# Designing a minibinder against a molybdenum cofactor carrier

The target is the molybdenum cofactor carrier from a Bacteroidota bacterium.

Target sequence: MTLKKIISGGQSGVDRAALDVALKYNISCGGWCPKGRRAEDGPIEERYPLQEAEDEKYETRTRLNVLSSDATLILFQTVPDKGTILTKELTKACAKPLLEVDLKESWKYTLQKTMGWLENHQVKTLNIAGPRESNSPGVYSTAFRFLERLVTFDIN

Starting binder: NNEEEIERLRRELRRLRREYRRLQEAKARVPKGSPEYRELKRQIFRVMREFVEVKEREERRLAQ

Predicted complex (target, then binder):
Amino acid sequence: MTLKKIISGGQSGVDRAALDVALKYNISCGGWCPKGRRAEDGPIEERYPLQEAEDEKYETRTRLNVLSSDATLILFQTVPDKGTILTKELTKACAKPLLEVDLKESWKYTLQKTMGWLENHQVKTLNIAGPRESNSPGVYSTAFRFLERLVTFDIN
Amino acid sequence: NNEEEIERLRRELRRLRREYRRLQEAKARVPKGSPEYRELKRQIFRVMREFVEVKEREERRLAQ
């Protein structure tokens, strides 16, 4: 696994956890956000190095993030929300590798599966997606911990 | 004691990370699909499994 960059849409929840983990461990990060840096908790802070898509629609930036990455990792802890389902459908339509991880499953099993998947697909730029915080309360913290385990395997 | 065991586990995690990087560097120097490439990939997966096992033990100790 030689992950070089993490991208997301910058939304609360899983998207934000991905960016925060990348910043904490000095991993290159970025991605596309809606025009106006739109998110449910207000405009996305400038410290997140996101590019604005052409319009304010979440679908537009989601498509760009799928297309701009080697693969998409979806993290969820209950039932996927509408935005997460959209990401799944867009990834399949683009014929890009997709892995879905239920954060309620044993992290030992899901971490090993994720590490192997990243290796098998030689993923360098990873798109990370999942529900927004309001639709899955606590998902930011759970995603943050999982992603922290994942990225610290390859640090030093 | 618990602190000593946590530090031992952390040393093992660091060793596994070094071995992982060494294997990745070696794999980058051999032809994809070669017997050497396949063997290095097998060793990488073994290191991944070991890392996850050691990481779980470290986290259990930290939770105590």

All structures and binding effects described here are computed predictions, not laboratory measurements.

1. How does Tyr37Trp + Lys41Arg + Phe45Leu compare with the starting design? It is a better predicted binder and becomes the running best. All three replacements lie in the binder's second helix. Trp37 reaches target Gln122, where tyrosine had no steady partner, and binder Lys27 gains a hydrogen bond to the same glutamine. Arg41 only grazes target Glu119 and Asn120, giving up lysine's hydrogen bond to Asn120, while Leu45 covers target Gly116 and Glu119 as phenylalanine did. The Gln122 contacts may help, but no single replacement can be credited.

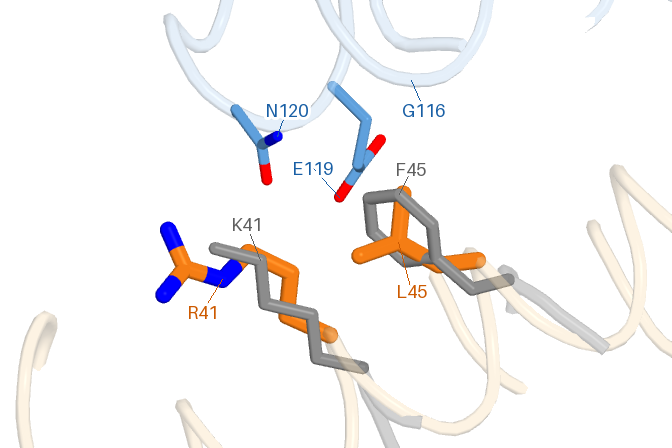
Phe45Leu and Lys41Arg beside target Gly116, Glu119 and Asn120, with old side chains in gray, new ones in orange and target residues in blue. Throughout, dashed lines are the polar contacts of just the one model drawn; the discussion ignores those that don't recur across predictions.

2. What does Gln24Tyr + Trp37Ser + Glu56Asp do? The design scores far below the running best and is dropped. Previously, Gln24 in the first helix hydrogen-bonded to target Glu119, Trp37 lay against target Gln122, and Glu56 met target Trp107 and formed a salt bridge with Lys108. The variant has no reliably modelled binding position, so its contacts cannot show which replacement is responsible.

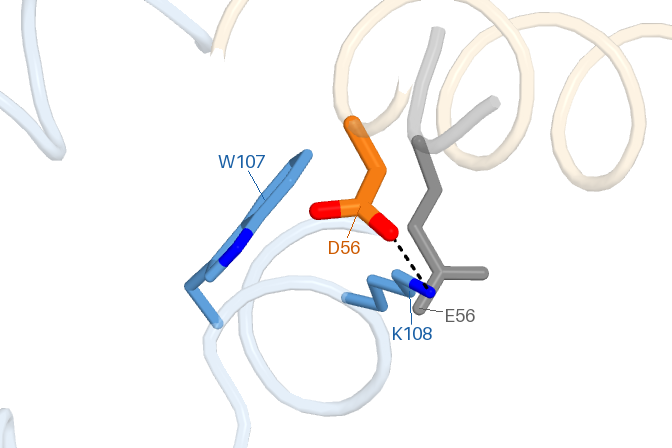
Glu56Asp with target Trp107 and Lys108.

3. What follows from Lys55Glu? Predicted binding is greatly reduced. Either side chain rests against target Trp107 from the second helix. Binder Arg49 and Glu59 gain hydrogen bonds, while Glu53 loses its packing against target Lys108, shifts that hardly explain so large a drop. Possibly a positive charge suits the tryptophan ring better, or another acid is unwelcome beside the binder's Glu56 and Glu59.

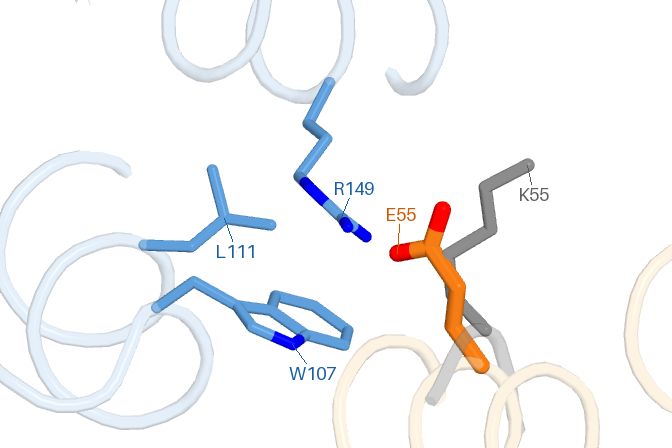
Lys55Glu with target Trp107, Leu111 and Arg149.

4. How does Met48Glu fare? It is a much poorer predicted binder, with no dependable placement on the target. Met48 sits in the middle of the interface, touching target Met1, Met115, Glu119 and Phe153. A flexible, nonpolar side chain suits this largely greasy patch. Glutamate would probably have to shed water there and bring its negative charge close to that of Glu119.

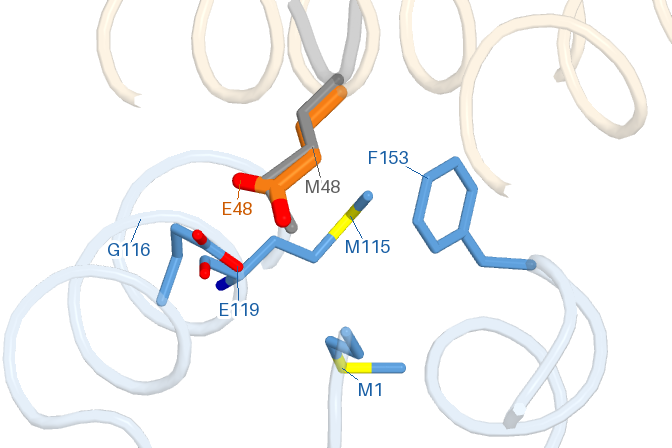
Met48Glu, laid onto the earlier design's pose, with target Met1, Met115, Gly116, Glu119 and Phe153.

5. What happens with Arg21Lys + Lys55Ile + Glu59Asp? The modelled interaction gets weaker. Position 21, in the first helix, only brushes the target's tail before and after, and Ile55 still meets target Trp107. The shorter Asp59 keeps the salt bridge to target Arg149 but no longer nestles against it or Trp107. Binder Trp37 and Val52 also lose touch with target Gln122 and Met115, respectively. Shorter reach at 59 may matter, though the replacements are not separated.

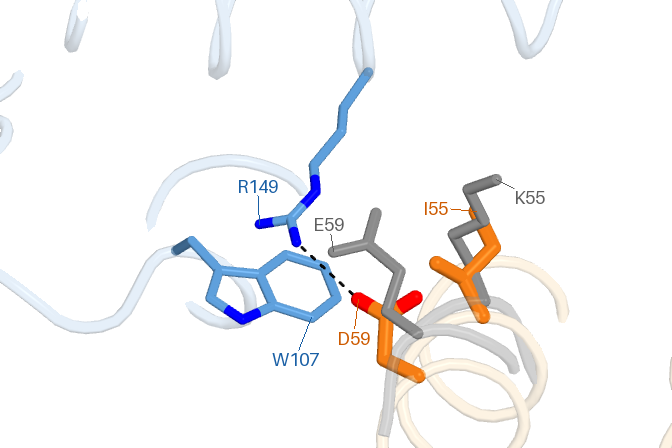
Glu59Asp and Lys55Ile with target Trp107 and Arg149.

6. Where does Leu45Tyr leave the design? It falls far below the running best in predicted binding. Leucine covers target Gly116 and Glu119, whereas tyrosine keeps only Glu119. Binder Lys27 and Trp37 both lose target Gln122, and Glu53 no longer lies against target Lys108. The starting design holds phenylalanine here, so the added hydroxyl, poorly accommodated near the target helix, is a likelier cause than the ring itself.

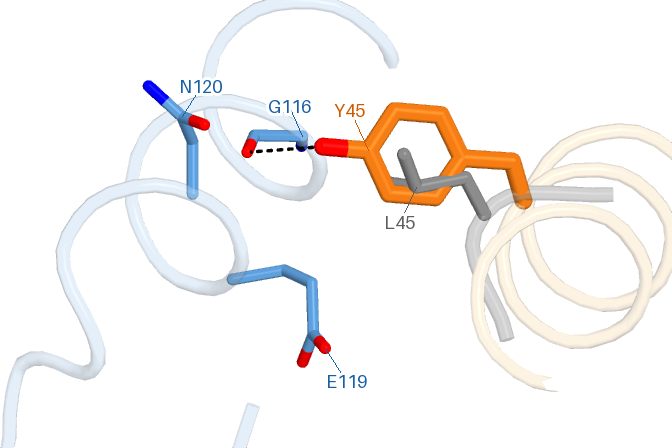
Leu45Tyr with target Gly116, Glu119 and Asn120.

7. What is the effect of Phe51Tyr? Predicted binding is improved, and this design becomes the running best. Both rings lean from the second helix onto target Phe153, and farther along, binder Glu59 gains a salt bridge to target Arg145. Tyrosine preserves the aromatic pairing and may settle the helix more favorably, but its hydroxyl shows no hydrogen bond to the target that would explain the gain.

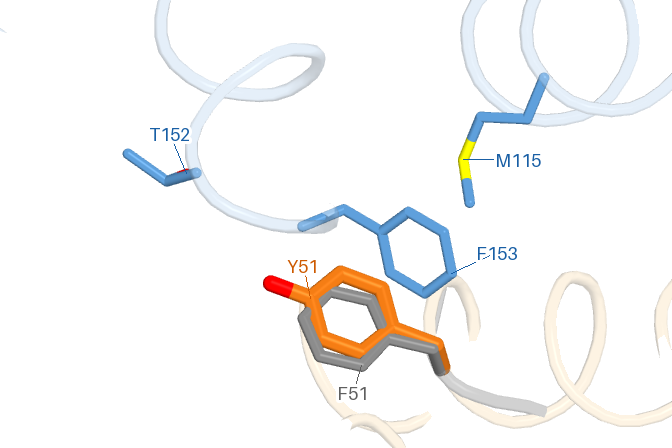
Phe51Tyr with target Met115, Thr152 and Phe153.

8. What comes of Glu56Ala? Predicted binding is essentially unchanged, so Glu56 stays. Alanine still touches target Trp107 and Lys108 but cannot form the salt bridge to Lys108. That bridge seems dispensable, perhaps because binder Glu53 can pair with the same lysine, or because exposed charges gain little by exchanging water for each other.

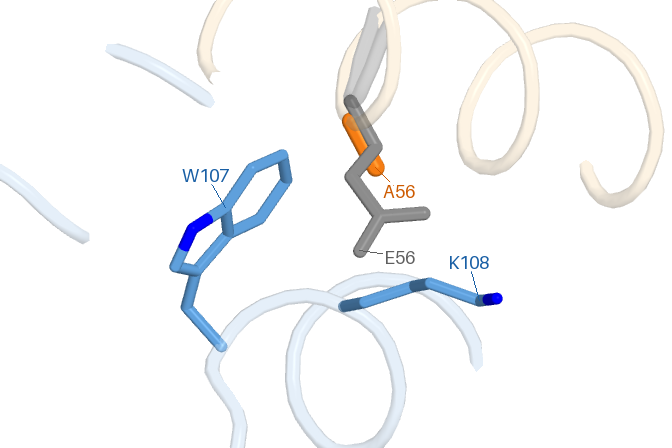
Glu56Ala with target Trp107 and Lys108.

9. How does Leu45Tyr + Arg49Ala + Glu59Leu perform? The modelled interaction gets much weaker. Tyr45 leaves target Gly116 and Glu119 and only skims Gln112, the target residue that Arg49 used to contact. Neither Ala49 nor Leu59 finds a steady partner, so the salt bridges to target Arg145 and Arg149 vanish. Binder Arg17, Arg21 and Lys55 lose contacts too. Leu45Tyr is already costly alone, which leaves the share of the other replacements uncertain.

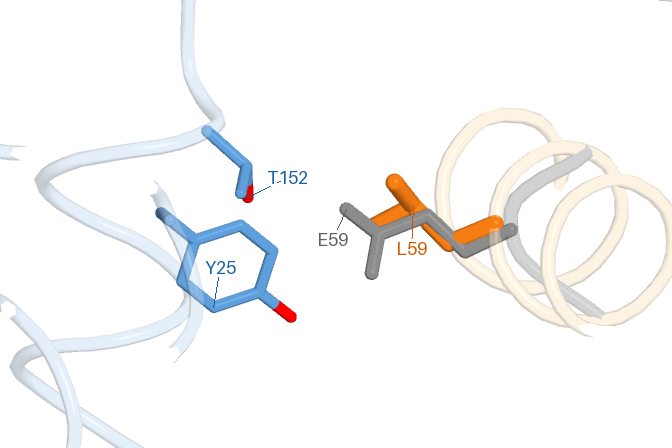
Glu59Leu, with the old binder laid onto the new pose, and target Tyr25 and Thr152.

10. What about Leu45Phe? The design scores about level with the running best, which keeps leucine. Phenylalanine covers the same target Gly116 and Glu119. Binder Arg41 gains a hydrogen bond to target Asn120, and Arg21 trades one to the backbone of target Asn156 for another to that residue. The result supports the hydroxyl as tyrosine's problem and suggests that Phe45Leu contributed little to the first design.

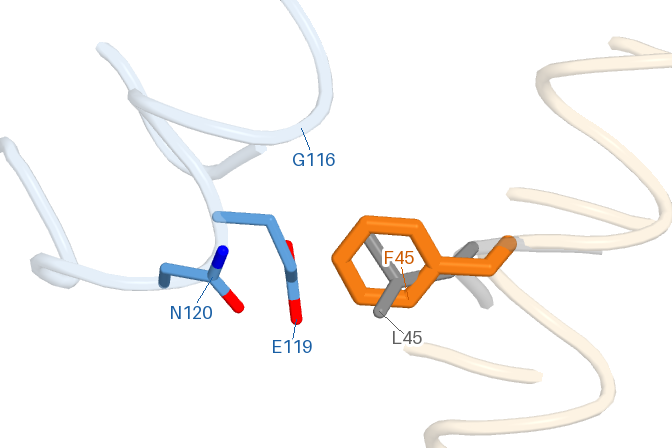
Leu45Phe with target Gly116, Glu119 and Asn120.

11. What does Glu59Pro bring? It makes a far poorer predicted binder. Near the end of the second helix, Glu59 lies against target Trp107 and pairs with Arg145 and Arg149, while proline holds no steady contact. Binder Arg60 now approaches the like-charged target Arg149, and Arg49 loses target Gln112. Losing the acid probably hurts, but proline also disrupts helical hydrogen bonding, so charge may be only part of the cause.

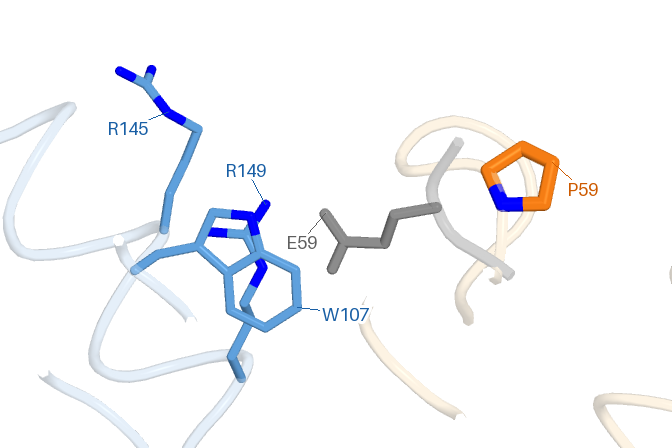
Glu59Pro with target Trp107, Arg145 and Arg149.

12. How does Tyr20Asn turn out? It scores above the running best and takes its place. Tyrosine, in the first helix, touches target Phe153 and Asp154, and the smaller asparagine keeps only Phe153. Meanwhile binder Gln24 gains contact with target Met1, and Val47 with Phe153. Removing the bulky ring plausibly lets neighboring side chains close in on the target.

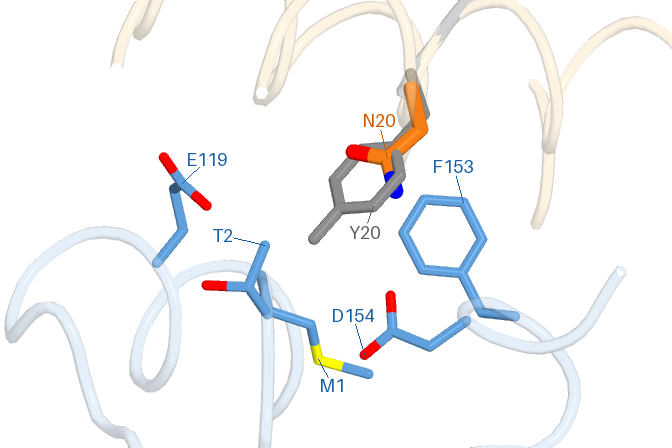
Tyr20Asn with target Met1, Thr2, Glu119, Phe153 and Asp154.

13. What results from Tyr51Ser? Predicted binding is sharply reduced. Serine still touches target Phe153, but binder Asn20 and Val47 lose that ring, and Gln24 loses target Met1. New contacts from Leu45 to target Gly116 and from Arg49 to target Gln112 do not compensate. A hydroxyl alone is evidently insufficient, and the large ring at 51 appears to support the whole cluster around Phe153.

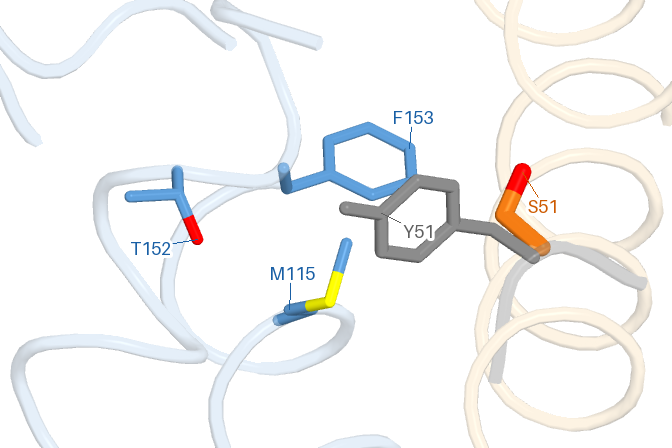
Tyr51Ser with target Met115, Thr152 and Phe153.

14. How does Leu45Ile compare? The modelled interaction stays about as strong, and leucine is retained. Both isomers rest against target Glu119, although binder Val52 loses contact with target Met115. Position 45 seems to accept several shapes of purely hydrocarbon side chain.

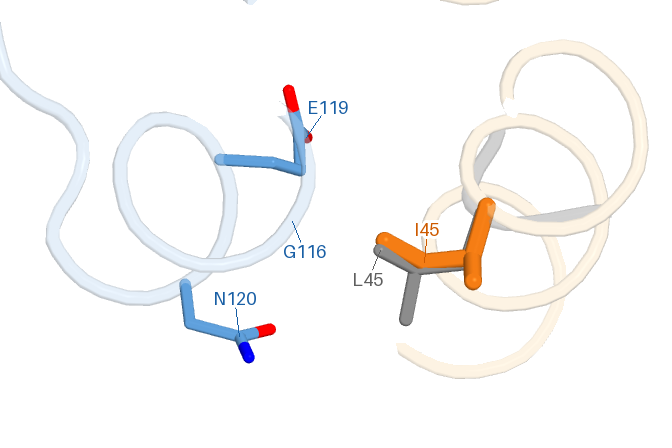
Leu45Ile with target Gly116, Glu119 and Asn120.

15. What happens with Tyr51Trp? Predicted binding is about the same, so Tyr51 remains. Tryptophan keeps target Phe153 and extends to Thr152, without a clear benefit from the extra surface. Both tyrosine and tryptophan offer a large ring with a polar group, which may be what this site prefers.

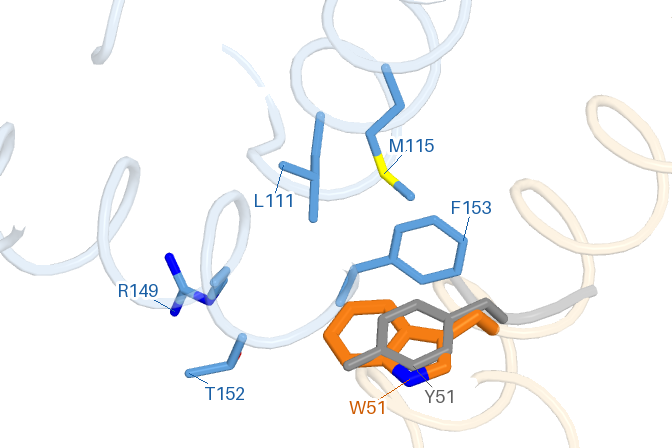
Tyr51Trp with target Leu111, Met115, Arg149, Thr152 and Phe153.

16. What is the result of Trp37Phe? It is neither a better nor a poorer predicted binder to any clear degree, and Trp37 stays. Tryptophan lies against target Gln122, which the smaller ring only just reaches. This contact at the edge of the interface therefore seems to contribute little by itself.

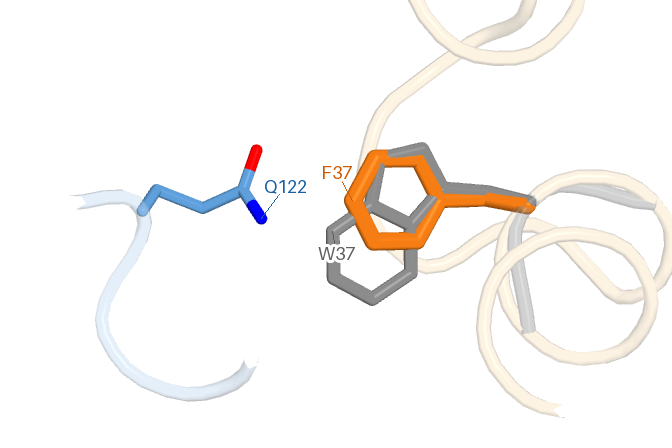
Trp37Phe with target Gln122.

17. How does Gln24Trp fare? The design scores far below the running best. Glutamine fits against target Met1 and Thr2 and hydrogen-bonds to Glu119. Tryptophan loses that bond and lies on Glu119 and Asn120 instead. Binder Ile44 and Leu45 lose Glu119, and Lys27 loses its hydrogen bond to target Gln122. The ring probably crowds its neighbors away, which might also apply to Gln24Tyr in the second design.

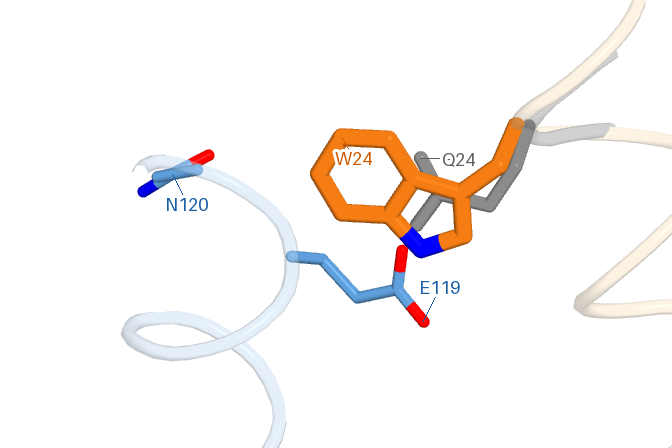
Gln24Trp, with the old binder laid onto the new pose, and target Glu119 and Asn120.

18. What does Arg17Met do? It leaves predicted binding roughly unchanged and is not carried forward. Both side chains reach from the first helix to target Phe153. Methionine resembles arginine's long nonpolar stem, suggesting that this stem matters more to the contact than the charge does.

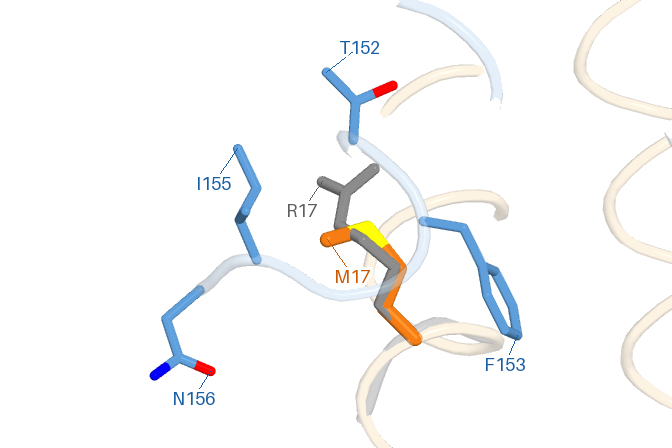
Arg17Met with target Thr152, Phe153, Ile155 and Asn156.

19. What follows from Glu53Gln? The design scores on a par with the running best, which keeps Glu53. Neutral glutamine gives up the salt bridge to target Lys108 and scarcely reaches it, and binder Val52 loses target Met115. As with Glu56Ala, one acid facing Lys108 seems expendable, though removing both is untested.

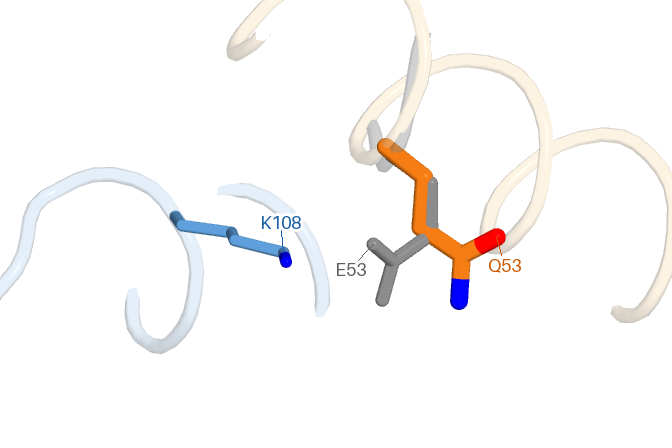
Glu53Gln with target Lys108.

The best design overall is the twelfth, carrying Tyr20Asn + Tyr37Trp + Lys41Arg + Phe45Leu + Phe51Tyr. It is a far better predicted binder than the start, and its interface is modelled with confidence.

Final binder: NNEEEIERLRRELRRLRRENRRLQEAKARVPKGSPEWRELRRQILRVMREYVEVKEREERRLAQ

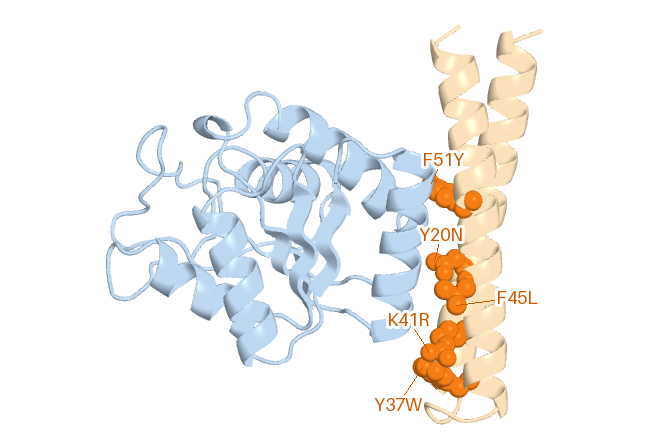
The whole final complex, with the target in pale blue, the binder in pale orange and side chains that differ from the start as orange spheres.

The predictions favor a nonpolar center, with binder Met48 among target Met1, Met115 and Phe153, and a large aromatic at 51, tyrosine or tryptophan, against Phe153. Binder Val52 adjoins this center, though it is never varied. Nearby, they favor asparagine over tyrosine at 20, a slim hydrogen-bonding glutamine at 24 facing target Glu119, and leucine, isoleucine or phenylalanine at 45. At the other end, they favor Lys55 against target Trp107 and Glu59 facing target Arg145 and Arg149.

Binder positions 17, 37, 53 and 56 each tolerate the single replacement tried. The changes to avoid, according to the predictions, are glutamate at 48 or 55, tryptophan at 24, tyrosine at 45, serine at 51 and proline at 59.